User: My target is 4a-hydroxytetrahydrobiopterin dehydratase from Planctomycetota, and I have a 78-residue minibinder design.

Target: MNAPHAKDLRTKQCVPCEGGVPRYTMPQVVEQLKEFPDWQVVENGSRIYRHWVFHDFCSAFSFIGTVAELAEQEQHHPDFHLTRYRHVRIELYTHAVDGLSENDFILAAKIDAAVLNE

Starting binder: DDEEDEEDDYYEYVATATLSNKEFIMEMVVPSSRKKEGRKRFKMMKDFFIDYFNRLKGRGIKGLSLSLSFEKVKKEAN

Co-folded model of the target and the binder:
Amino acid sequence: MNAPHAKDLRTKQCVPCEGGVPRYTMPQVVEQLKEFPDWQVVENGSRIYRHWVFHDFCSAFSFIGTVAELAEQEQHHPDFHLTRYRHVRIELYTHAVDGLSENDFILAAKIDAAVLNE
Amino acid sequence: DDEEDEEDDYYEYVATATLSNKEFIMEMVVPSSRKKEGRKRFKMMKDFFIDYFNRLKGRGIKGLSLSLSFEKVKKEAN
Repeated sequence: MNAPHAKDLRTKQCVPCEGGVPRYTMPQVVEQLKEFPDWQVVENGSRIYRHWVFHDFCSAFSFIGTVAELAEQEQHHPDFHLTRYRHVRIELYTHAVDGLSENDFILAAKIDAAVLNE
Repeated sequence: DDEEDEEDDYYEYVATATLSNKEFIMEMVVPSSRKKEGRKRFKMMKDFFIDYFNRLKGRGIKGLSLSLSFEKVKKEAN
């Protein structure tokens, strides 16, 4: 197992993509996702997502606010969808590489940690 | 569970923001009998996107673009 642990990723900071960042290959994504059992790969290895169902609209909306603050701090922004007033889906990818980078897994680790502390 | 009603006209609310090639989509379907609740939640969605973009602009972050689209469509049941 050569992928960094989620606990180590959540202590890192996302880096700007203008200087180039490595794009994960599908085998690298599969190995890394072992640290993220609630996240799934889609779009042929170019995106990961996780979904939640909250008790009510206010809880789902508050969570989106938390994710937005993390994204602002890291300067790496997910796609997010709030549907049926309490269903939240977060998708992560790095546009600059048309796929996944370490930034996506750093942010996933921080999002997961934020949920656990709630 | 408590939002579907196939026998009533309904509103589809979609708020979309695009920020630096990322999409932020919020949508919901609300039966016409809950129109007031739908309008309240839609306003919260709009206010969130506007506030979020203004905070990012206030930080002077370069290369940001924001495109907002707010859509409300009344749809007939069946």

Where does the binder sit?

Expert: Its second strand pairs with the target's strand at Phe80 and Leu82. Its helix covers a hydrophobic patch formed by target Phe57, Phe61 and Ile64, then reaches the acidic Glu69 and Glu72. All structures and effects here come from comparing computed models, not from measurements.

User: Binder Ile25 pairs with the backbone of target Phe80 and Leu82 and touches His81. What does valine in place of Ile25 do to affinity?

Expert: Nothing meaningful; predicted affinity holds steady, and the starting design remains the current lead. Valine keeps the same contacts, probably because both beta-branched residues suit a strand.

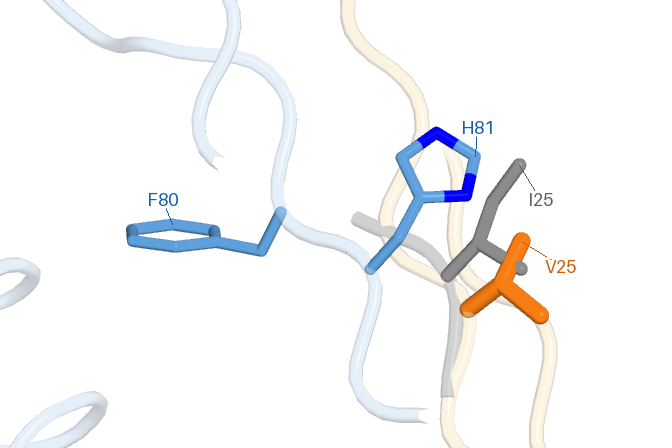
Valine in place of Ile25 beside target Phe80 and His81, with the old side chain gray, the new one orange and target residues blue. Throughout, dashed lines are the polar contacts of just the one model drawn; some don't hold up in repeat predictions, and the text doesn't count them.

User: Binder Lys22 hydrogen-bonds to the backbone of target His77 and Tyr93, while binder Arg55 forms salt bridges with target Glu69 and Glu72. How do tyrosine in place of Lys22 and methionine in place of Arg55 affect the bound state?

Expert: It is predicted to be destabilised, and the mutant has no reliable placement. Methionine cannot form salt bridges, but either edit could be responsible.

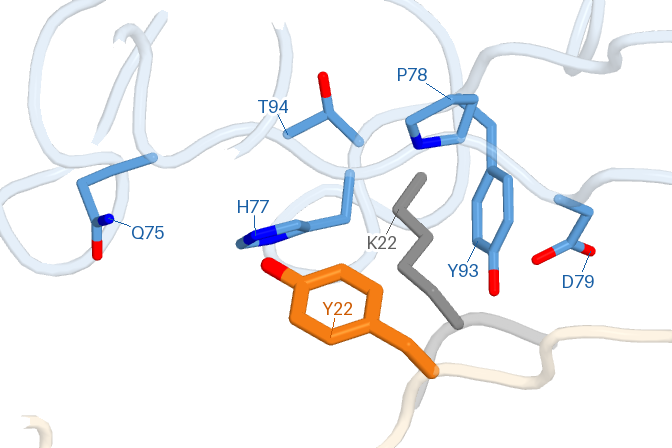
Tyrosine in place of Lys22, near target His77, Asp79 and Tyr93.

User: Met44, on the binder's helix, rests against target Phe57 and Phe61. Would you expect serine in place of Met44 to help engagement?

Expert: No, it should hinder engagement, and the modelled pose becomes uncertain. Small, polar serine probably leaves those aromatic rings poorly covered.

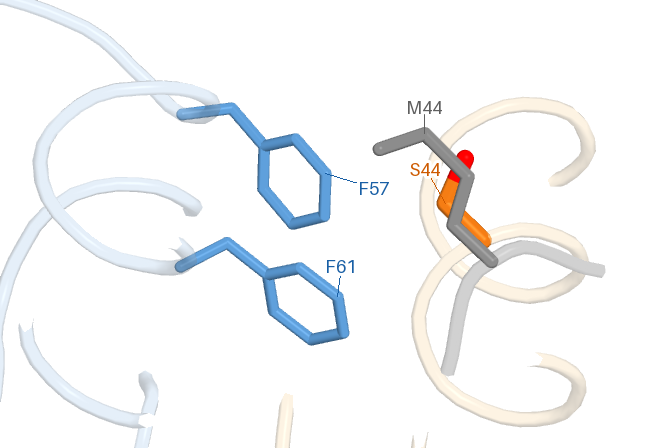
Serine in place of Met44, with target Phe57 and Phe61.

User: Facing those same rings, would you keep or drop valine in place of Met44?

Expert: Drop it; predicted binding suffers, with no clear pose. Hydrophobicity alone seems insufficient, so methionine's reach and flexibility may matter.

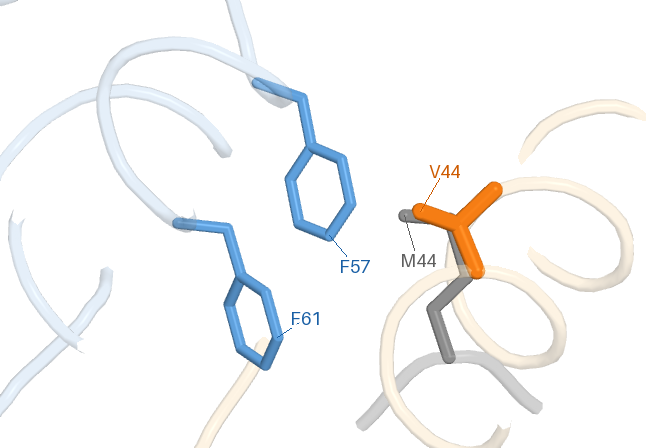
Valine in place of Met44, with target Phe57 and Phe61.

User: Binder Glu23 makes backbone hydrogen bonds with target Asp79 and Phe80, close to the aspartate's like charge. Binder Glu27 pairs with target Leu82 and touches Thr83. With histidine in place of both glutamates, would this be a poorer binder?

Expert: Yes, a poorer one by prediction. Removing a possible repulsion does not carry the pair, and without a dependable pose the cause is unclear.

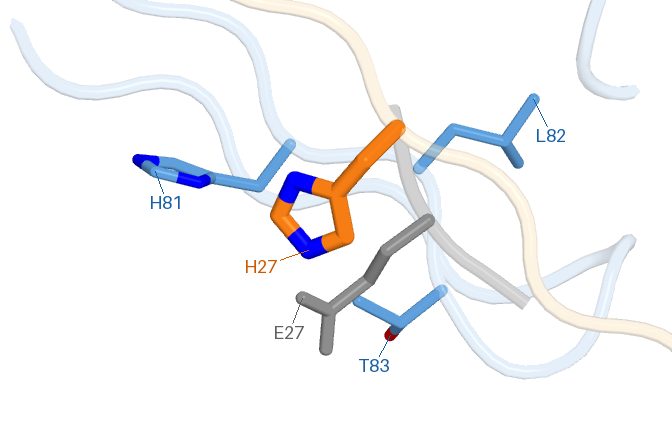
Histidine in place of Glu27, near target His81, Leu82 and Thr83.

User: Binder Arg41 lies against target Phe57 and Tyr85, and binder Met44 against target Phe57 and Phe61. In which direction do valine in place of Arg41 and isoleucine in place of Met44 push binding?

Expert: Downward in the prediction, leaving the placement unresolved. Both replacements have less reach and are beta-branched, which may suit neither the aromatic patch nor the binder's helix.

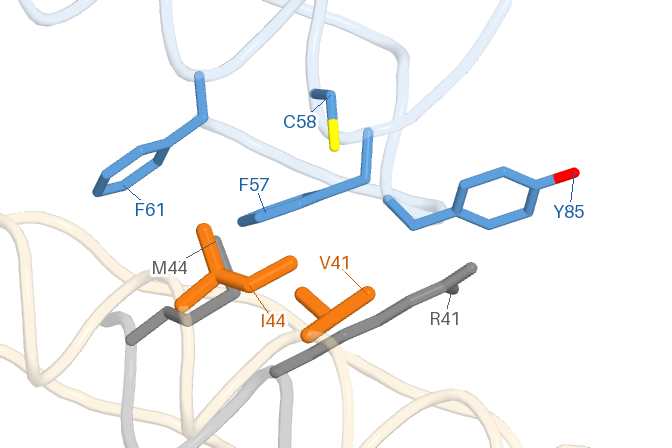
Valine in place of Arg41 and isoleucine in place of Met44, near target Phe57, Phe61 and Tyr85.

User: Binder Asp2 sits in a loop with no lasting target contact. What does glutamate in place of Asp2 do to affinity?

Expert: Predicted affinity holds steady, so the starting design stays. Glutamate keeps the charge and likewise finds no regular partner.

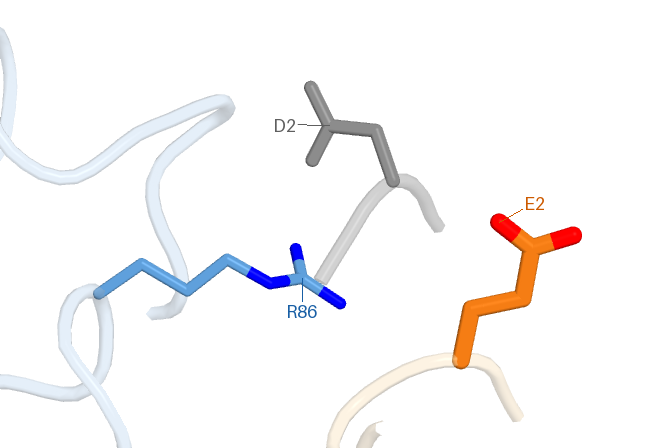
Glutamate in place of Asp2, overlaid in the mutant's pose, with target Arg86.

User: Binder Glu27 contacts target Leu82 and Thr83, while binder Ser33 has no steady partner. Binder Tyr52 hydrogen-bonds to target Ala68 and His77. How would you characterise the impact of aspartate in place of Glu27, proline in place of Ser33 and phenylalanine in place of Tyr52?

Expert: The modelled bound state is stabilised, and this mutant becomes the current lead. The pose shifts: binder Asp27 pairs with the backbone of target Phe80 and Leu82 and hydrogen-bonds to His81. Binder Phe52 lies against target Ala68 and Glu72, while Pro33 stays off the interface.

Binder Ile25 also gains target Asp79, and binder Met28 gains target Phe61, although binder Asn21 and Lys22 each lose a hydrogen bond. The strand seems to slide into a better register, but this mutant alone cannot say which edit drives that.

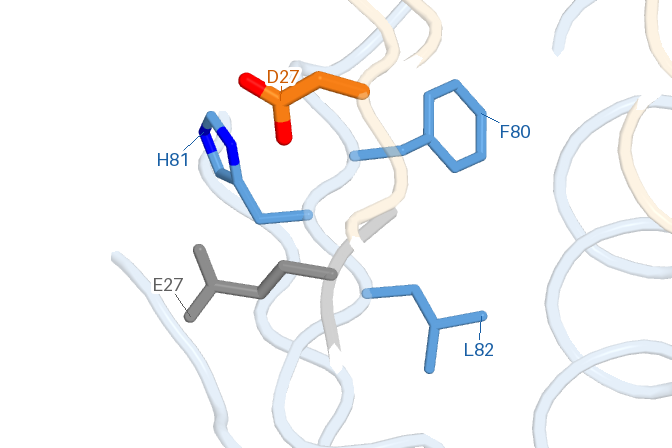
Aspartate in place of Glu27, overlaid in the mutant's pose, with target Phe80, His81 and Leu82.

User: With binder Asp27 now bonded to target Phe80, His81 and Leu82, would you expect glutamate in place of Asp27 to help?

Expert: No, it is predicted to hinder engagement severely, and no trustworthy pose remains. This reversal shows that aspartate matters in the current lead, perhaps because an extra methylene misplaces the carboxylate beside target His81.

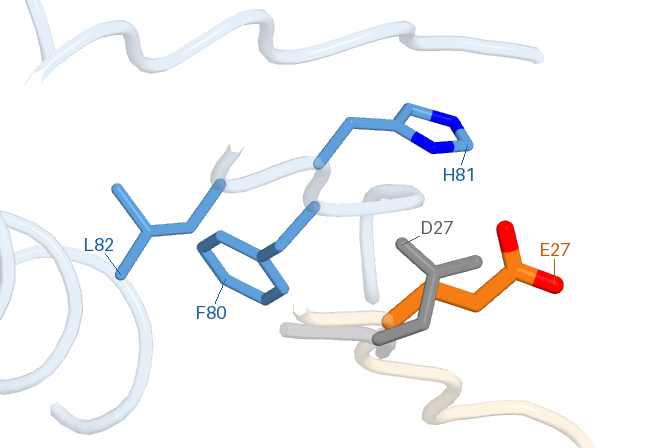
Glutamate in place of Asp27, with target Phe80, His81 and Leu82.

User: Leu56, on the binder's helix, only grazes target Glu72. Would you keep or drop phenylalanine in place of Leu56?

Expert: Drop it; predicted binding suffers badly, and the pose is doubtful. So slight a contact does not explain this, though the ring might crowd its neighbours.

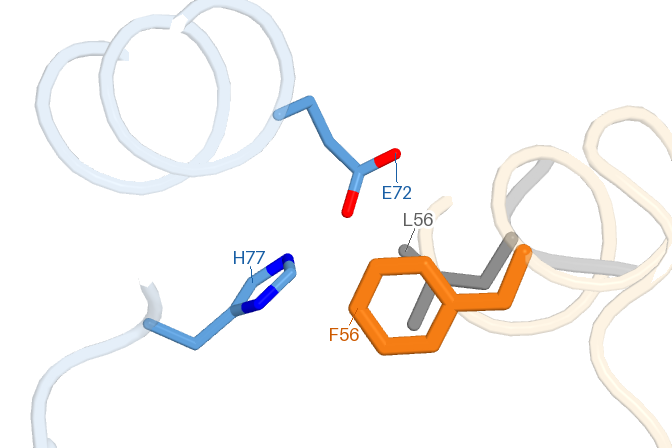
Phenylalanine in place of Leu56, overlaid on the earlier pose, with target Glu72 and His77.

User: Binder Glu7 is a loop residue with no persistent target contact. Suppose valine were in place of Glu7. Would the binder be poorer?

Expert: No, it is predicted to be far better, and this becomes the current lead. Val7 makes no steady contact either, so the interface does not explain the gain.

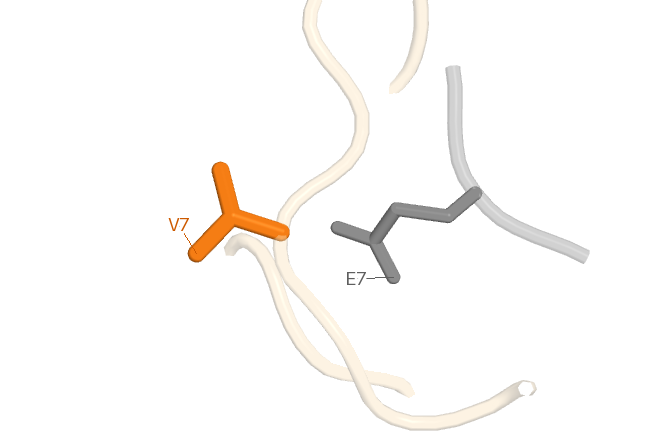
Valine in place of Glu7, with no target residue close enough to draw.

User: Binder Ile25 bonds to target Asp79 and Phe80, binder Met28 nestles against target Phe61, Ile64 and Leu82, and binder Phe52 meets target Ala68 and Glu72. Which way do leucine in place of Ile25, arginine in place of Met28 and glycine in place of Phe52 push binding?

Expert: Sharply downward in the model, with no settled pose. Arginine brings charge to a hydrophobic patch, glycine removes a ring and loosens helices, and leucine favors strands less. Any of these could contribute.

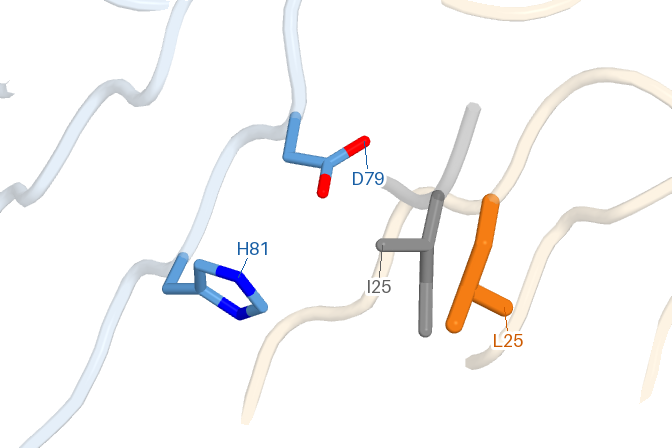
Leucine in place of Ile25, overlaid on the earlier pose, with target Asp79 and His81.

User: Binder Arg41 touches target Phe57 and Tyr85, binder Phe52 covers target Ala68 and Glu72, and binder Arg59 forms a salt bridge with that glutamate. What do lysine in place of Arg41, isoleucine in place of Phe52 and tyrosine in place of Arg59 do to affinity?

Expert: They greatly lower predicted affinity, and the new contacts cannot be assigned. Losing the salt bridge and reshaping the packing are both plausible causes.

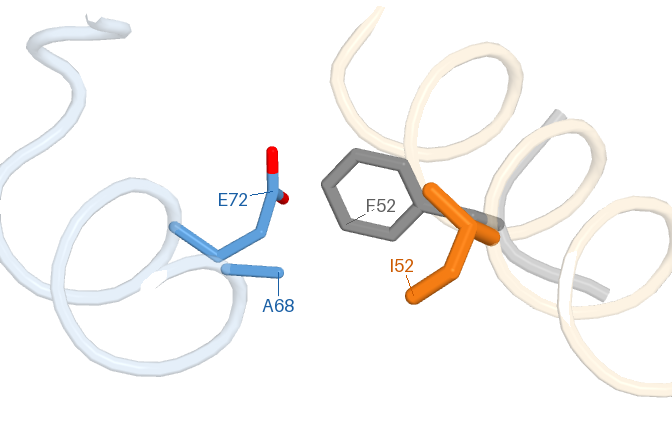
Isoleucine in place of Phe52, overlaid on the earlier pose, with target Ala68 and Glu72.

User: Binder Phe24 leans on target His77, binder Phe48 covers target Phe61, Gly65 and Ala68, and binder Arg59 pairs with target Glu72. How do tryptophan in place of Phe24, aspartate in place of Phe48 and methionine in place of Arg59 affect the bound state?

Expert: It is strongly destabilised in the prediction, with no credible placement. Burying aspartate against a nonpolar surface is probably costly, though the bulkier ring and lost positive charge may also count.

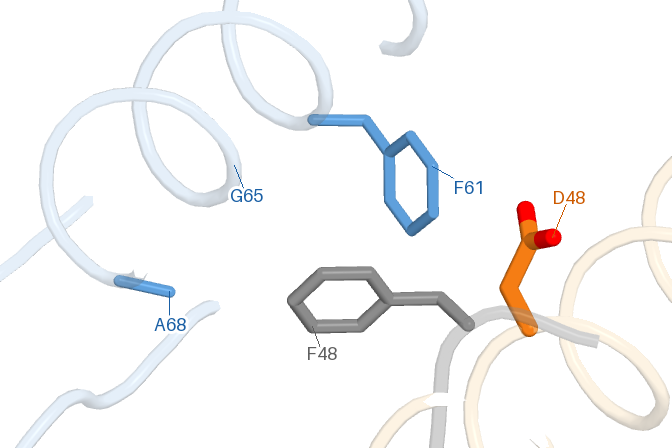
Aspartate in place of Phe48, overlaid on the earlier pose, with target Phe61, Gly65 and Ala68.

User: Binder Arg59 touches target Gln75 as well as bridging to Glu72. Would you expect glutamine in place of Arg59, alone, to help?

Expert: No, it is expected to hinder engagement greatly, and the pose becomes unreliable. Glutamine is polar but shorter and neutral, which suggests that this position needs a long, positive side chain.

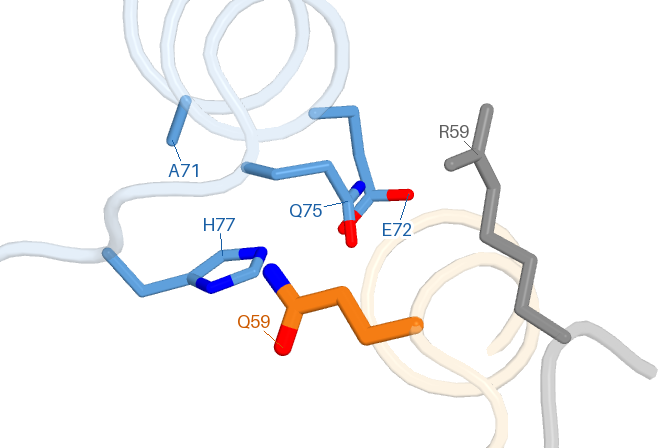
Glutamine in place of Arg59, overlaid on the earlier pose, with target Glu72, Gln75 and His77.

User: Binder Asp27 and Val29 pair with the target strand around Leu82, and binder Arg41 meets target Phe57 and Tyr85. Would you keep a mutant with glutamate in place of Asp27, isoleucine in place of Val29 and tyrosine in place of Arg41?

Expert: Drop it; computed binding suffers heavily, without a clear pose. Glutamate at position 27 is already unfavorable alone and may suffice, so the other edits cannot be judged.

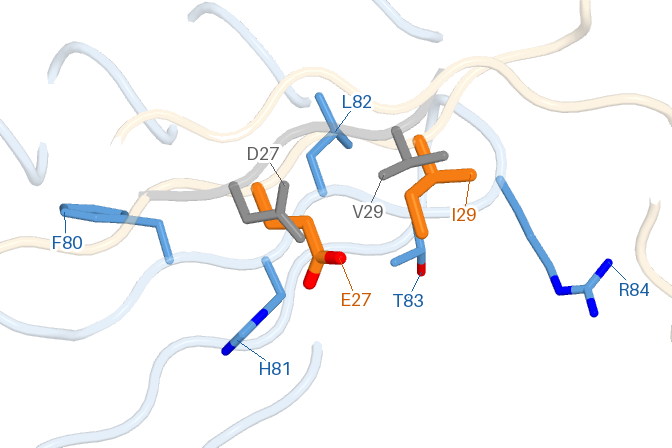
Glutamate in place of Asp27 and isoleucine in place of Val29, along target Phe80 to Arg84.

User: Binder Met26 rests on target Phe80, and binder Phe48 on target Phe61, Gly65 and Ala68. With isoleucine in place of Met26 and asparagine in place of Phe48, would the binder be poorer?

Expert: Yes, much poorer by prediction, and its placement is uncertain. Target Gly65 has no side chain, leaving a surface that a broad ring probably covers better than asparagine. However, binder Phe48 is not changed alone.

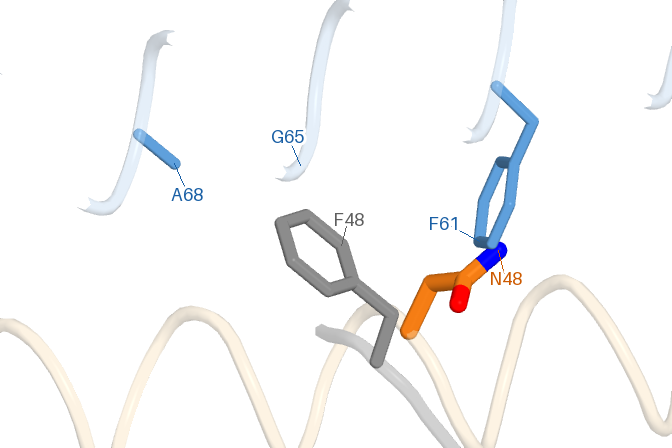
Asparagine in place of Phe48, overlaid on the earlier pose, with target Phe61, Gly65 and Ala68.

User: Binder Ile25 bonds through its backbone to target Asp79 and Phe80, while Ile61, in a binder loop, has no regular target partner. In which direction do valine in place of Ile25 and tyrosine in place of Ile61 push binding?

Expert: Upward in the prediction, and both edits join the current lead. Val25 keeps the old contacts, while Tyr61 touches and hydrogen-bonds to target Gln75 and His77. Binder Lys22 gains a backbone hydrogen bond to target His95, binder Phe52 reaches target His77, and binder Val30 leaves target Leu82.

Tyrosine's ring and hydroxyl plausibly suit this polar loop. Still, valine's neutral result alone comes from a different pose, so the credit cannot be firmly divided.

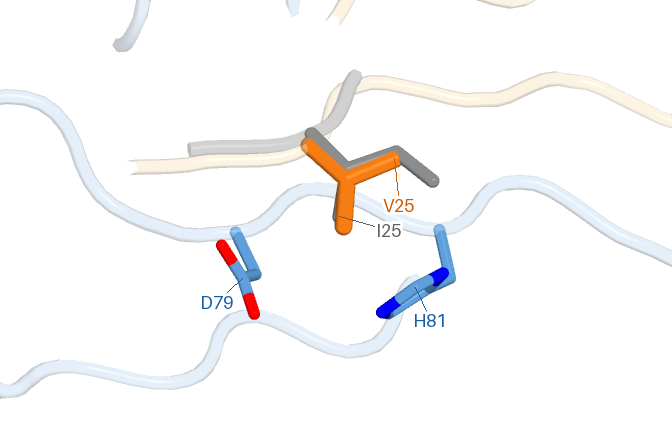
Valine in place of Ile25, with target Asp79 and His81.

User: Binder Tyr10 lies in a loop without consistent target contact. What does aspartate in place of Tyr10 do to affinity?

Expert: It lowers predicted affinity sharply. Asp10 has no steady partner either, yet binder Lys22 loses its bond to target His95 and binder Pro31 loses contact with target Arg84. The effect seems indirect, perhaps from adding charge to an already acidic stretch.

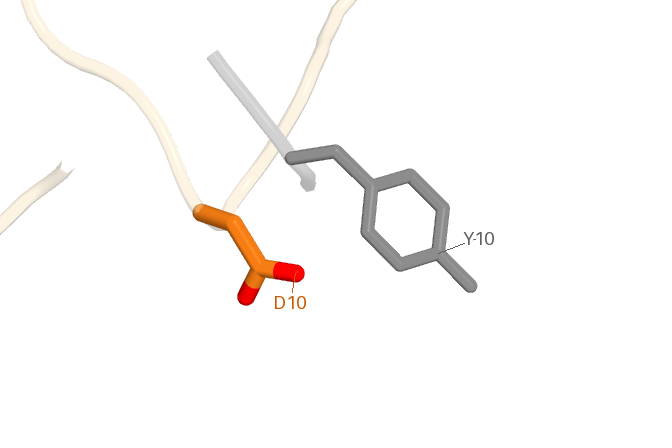
Aspartate in place of Tyr10, with no target residue close enough to draw.

User: Which design is best overall?

Expert: The one carrying Val7, Val25, Asp27, Pro33, Phe52 and Tyr61. It is predicted to bind far better than the start, with a confidently modelled interface.

Final binder: DDEEDEVDDYYEYVATATLSNKEFVMDMVVPSPRKKEGRKRFKMMKDFFIDFFNRLKGRGYKGLSLSLSFEKVKKEAN

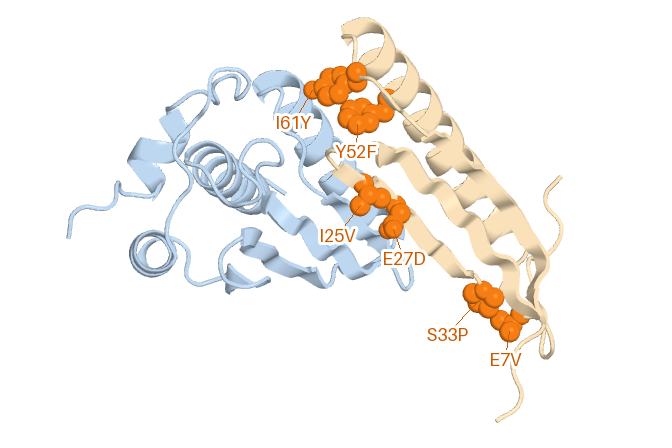
The final complex, with the target pale blue, the binder pale orange and side chains that differ from the start as orange spheres.

User: What does this target want from a binder?

Expert: The predictions favor a strand, binder positions 25 to 29, paired with target Asp79 to Leu82, with short aspartate at 27 beside target His81. Over the target's hydrophobic patch, they favor long, flexible methionine at binder position 44. Binder Met28, Arg41, Phe48 and Phe52 extend that packing, though their evidence comes from combined edits. Further along, they favor binder arginines at 55 and especially 59, facing target Glu69 and Glu72, and probably tyrosine at 61 against target Gln75 and His77.

They disfavor shortening binder Met44, lengthening Asp27, neutralising Arg59, putting phenylalanine at 56 and, less certainly, placing polar residues at 28 or 48. Away from the interface, they favor binder Val7 and Tyr10 over the acidic alternatives, for reasons the contacts do not reveal.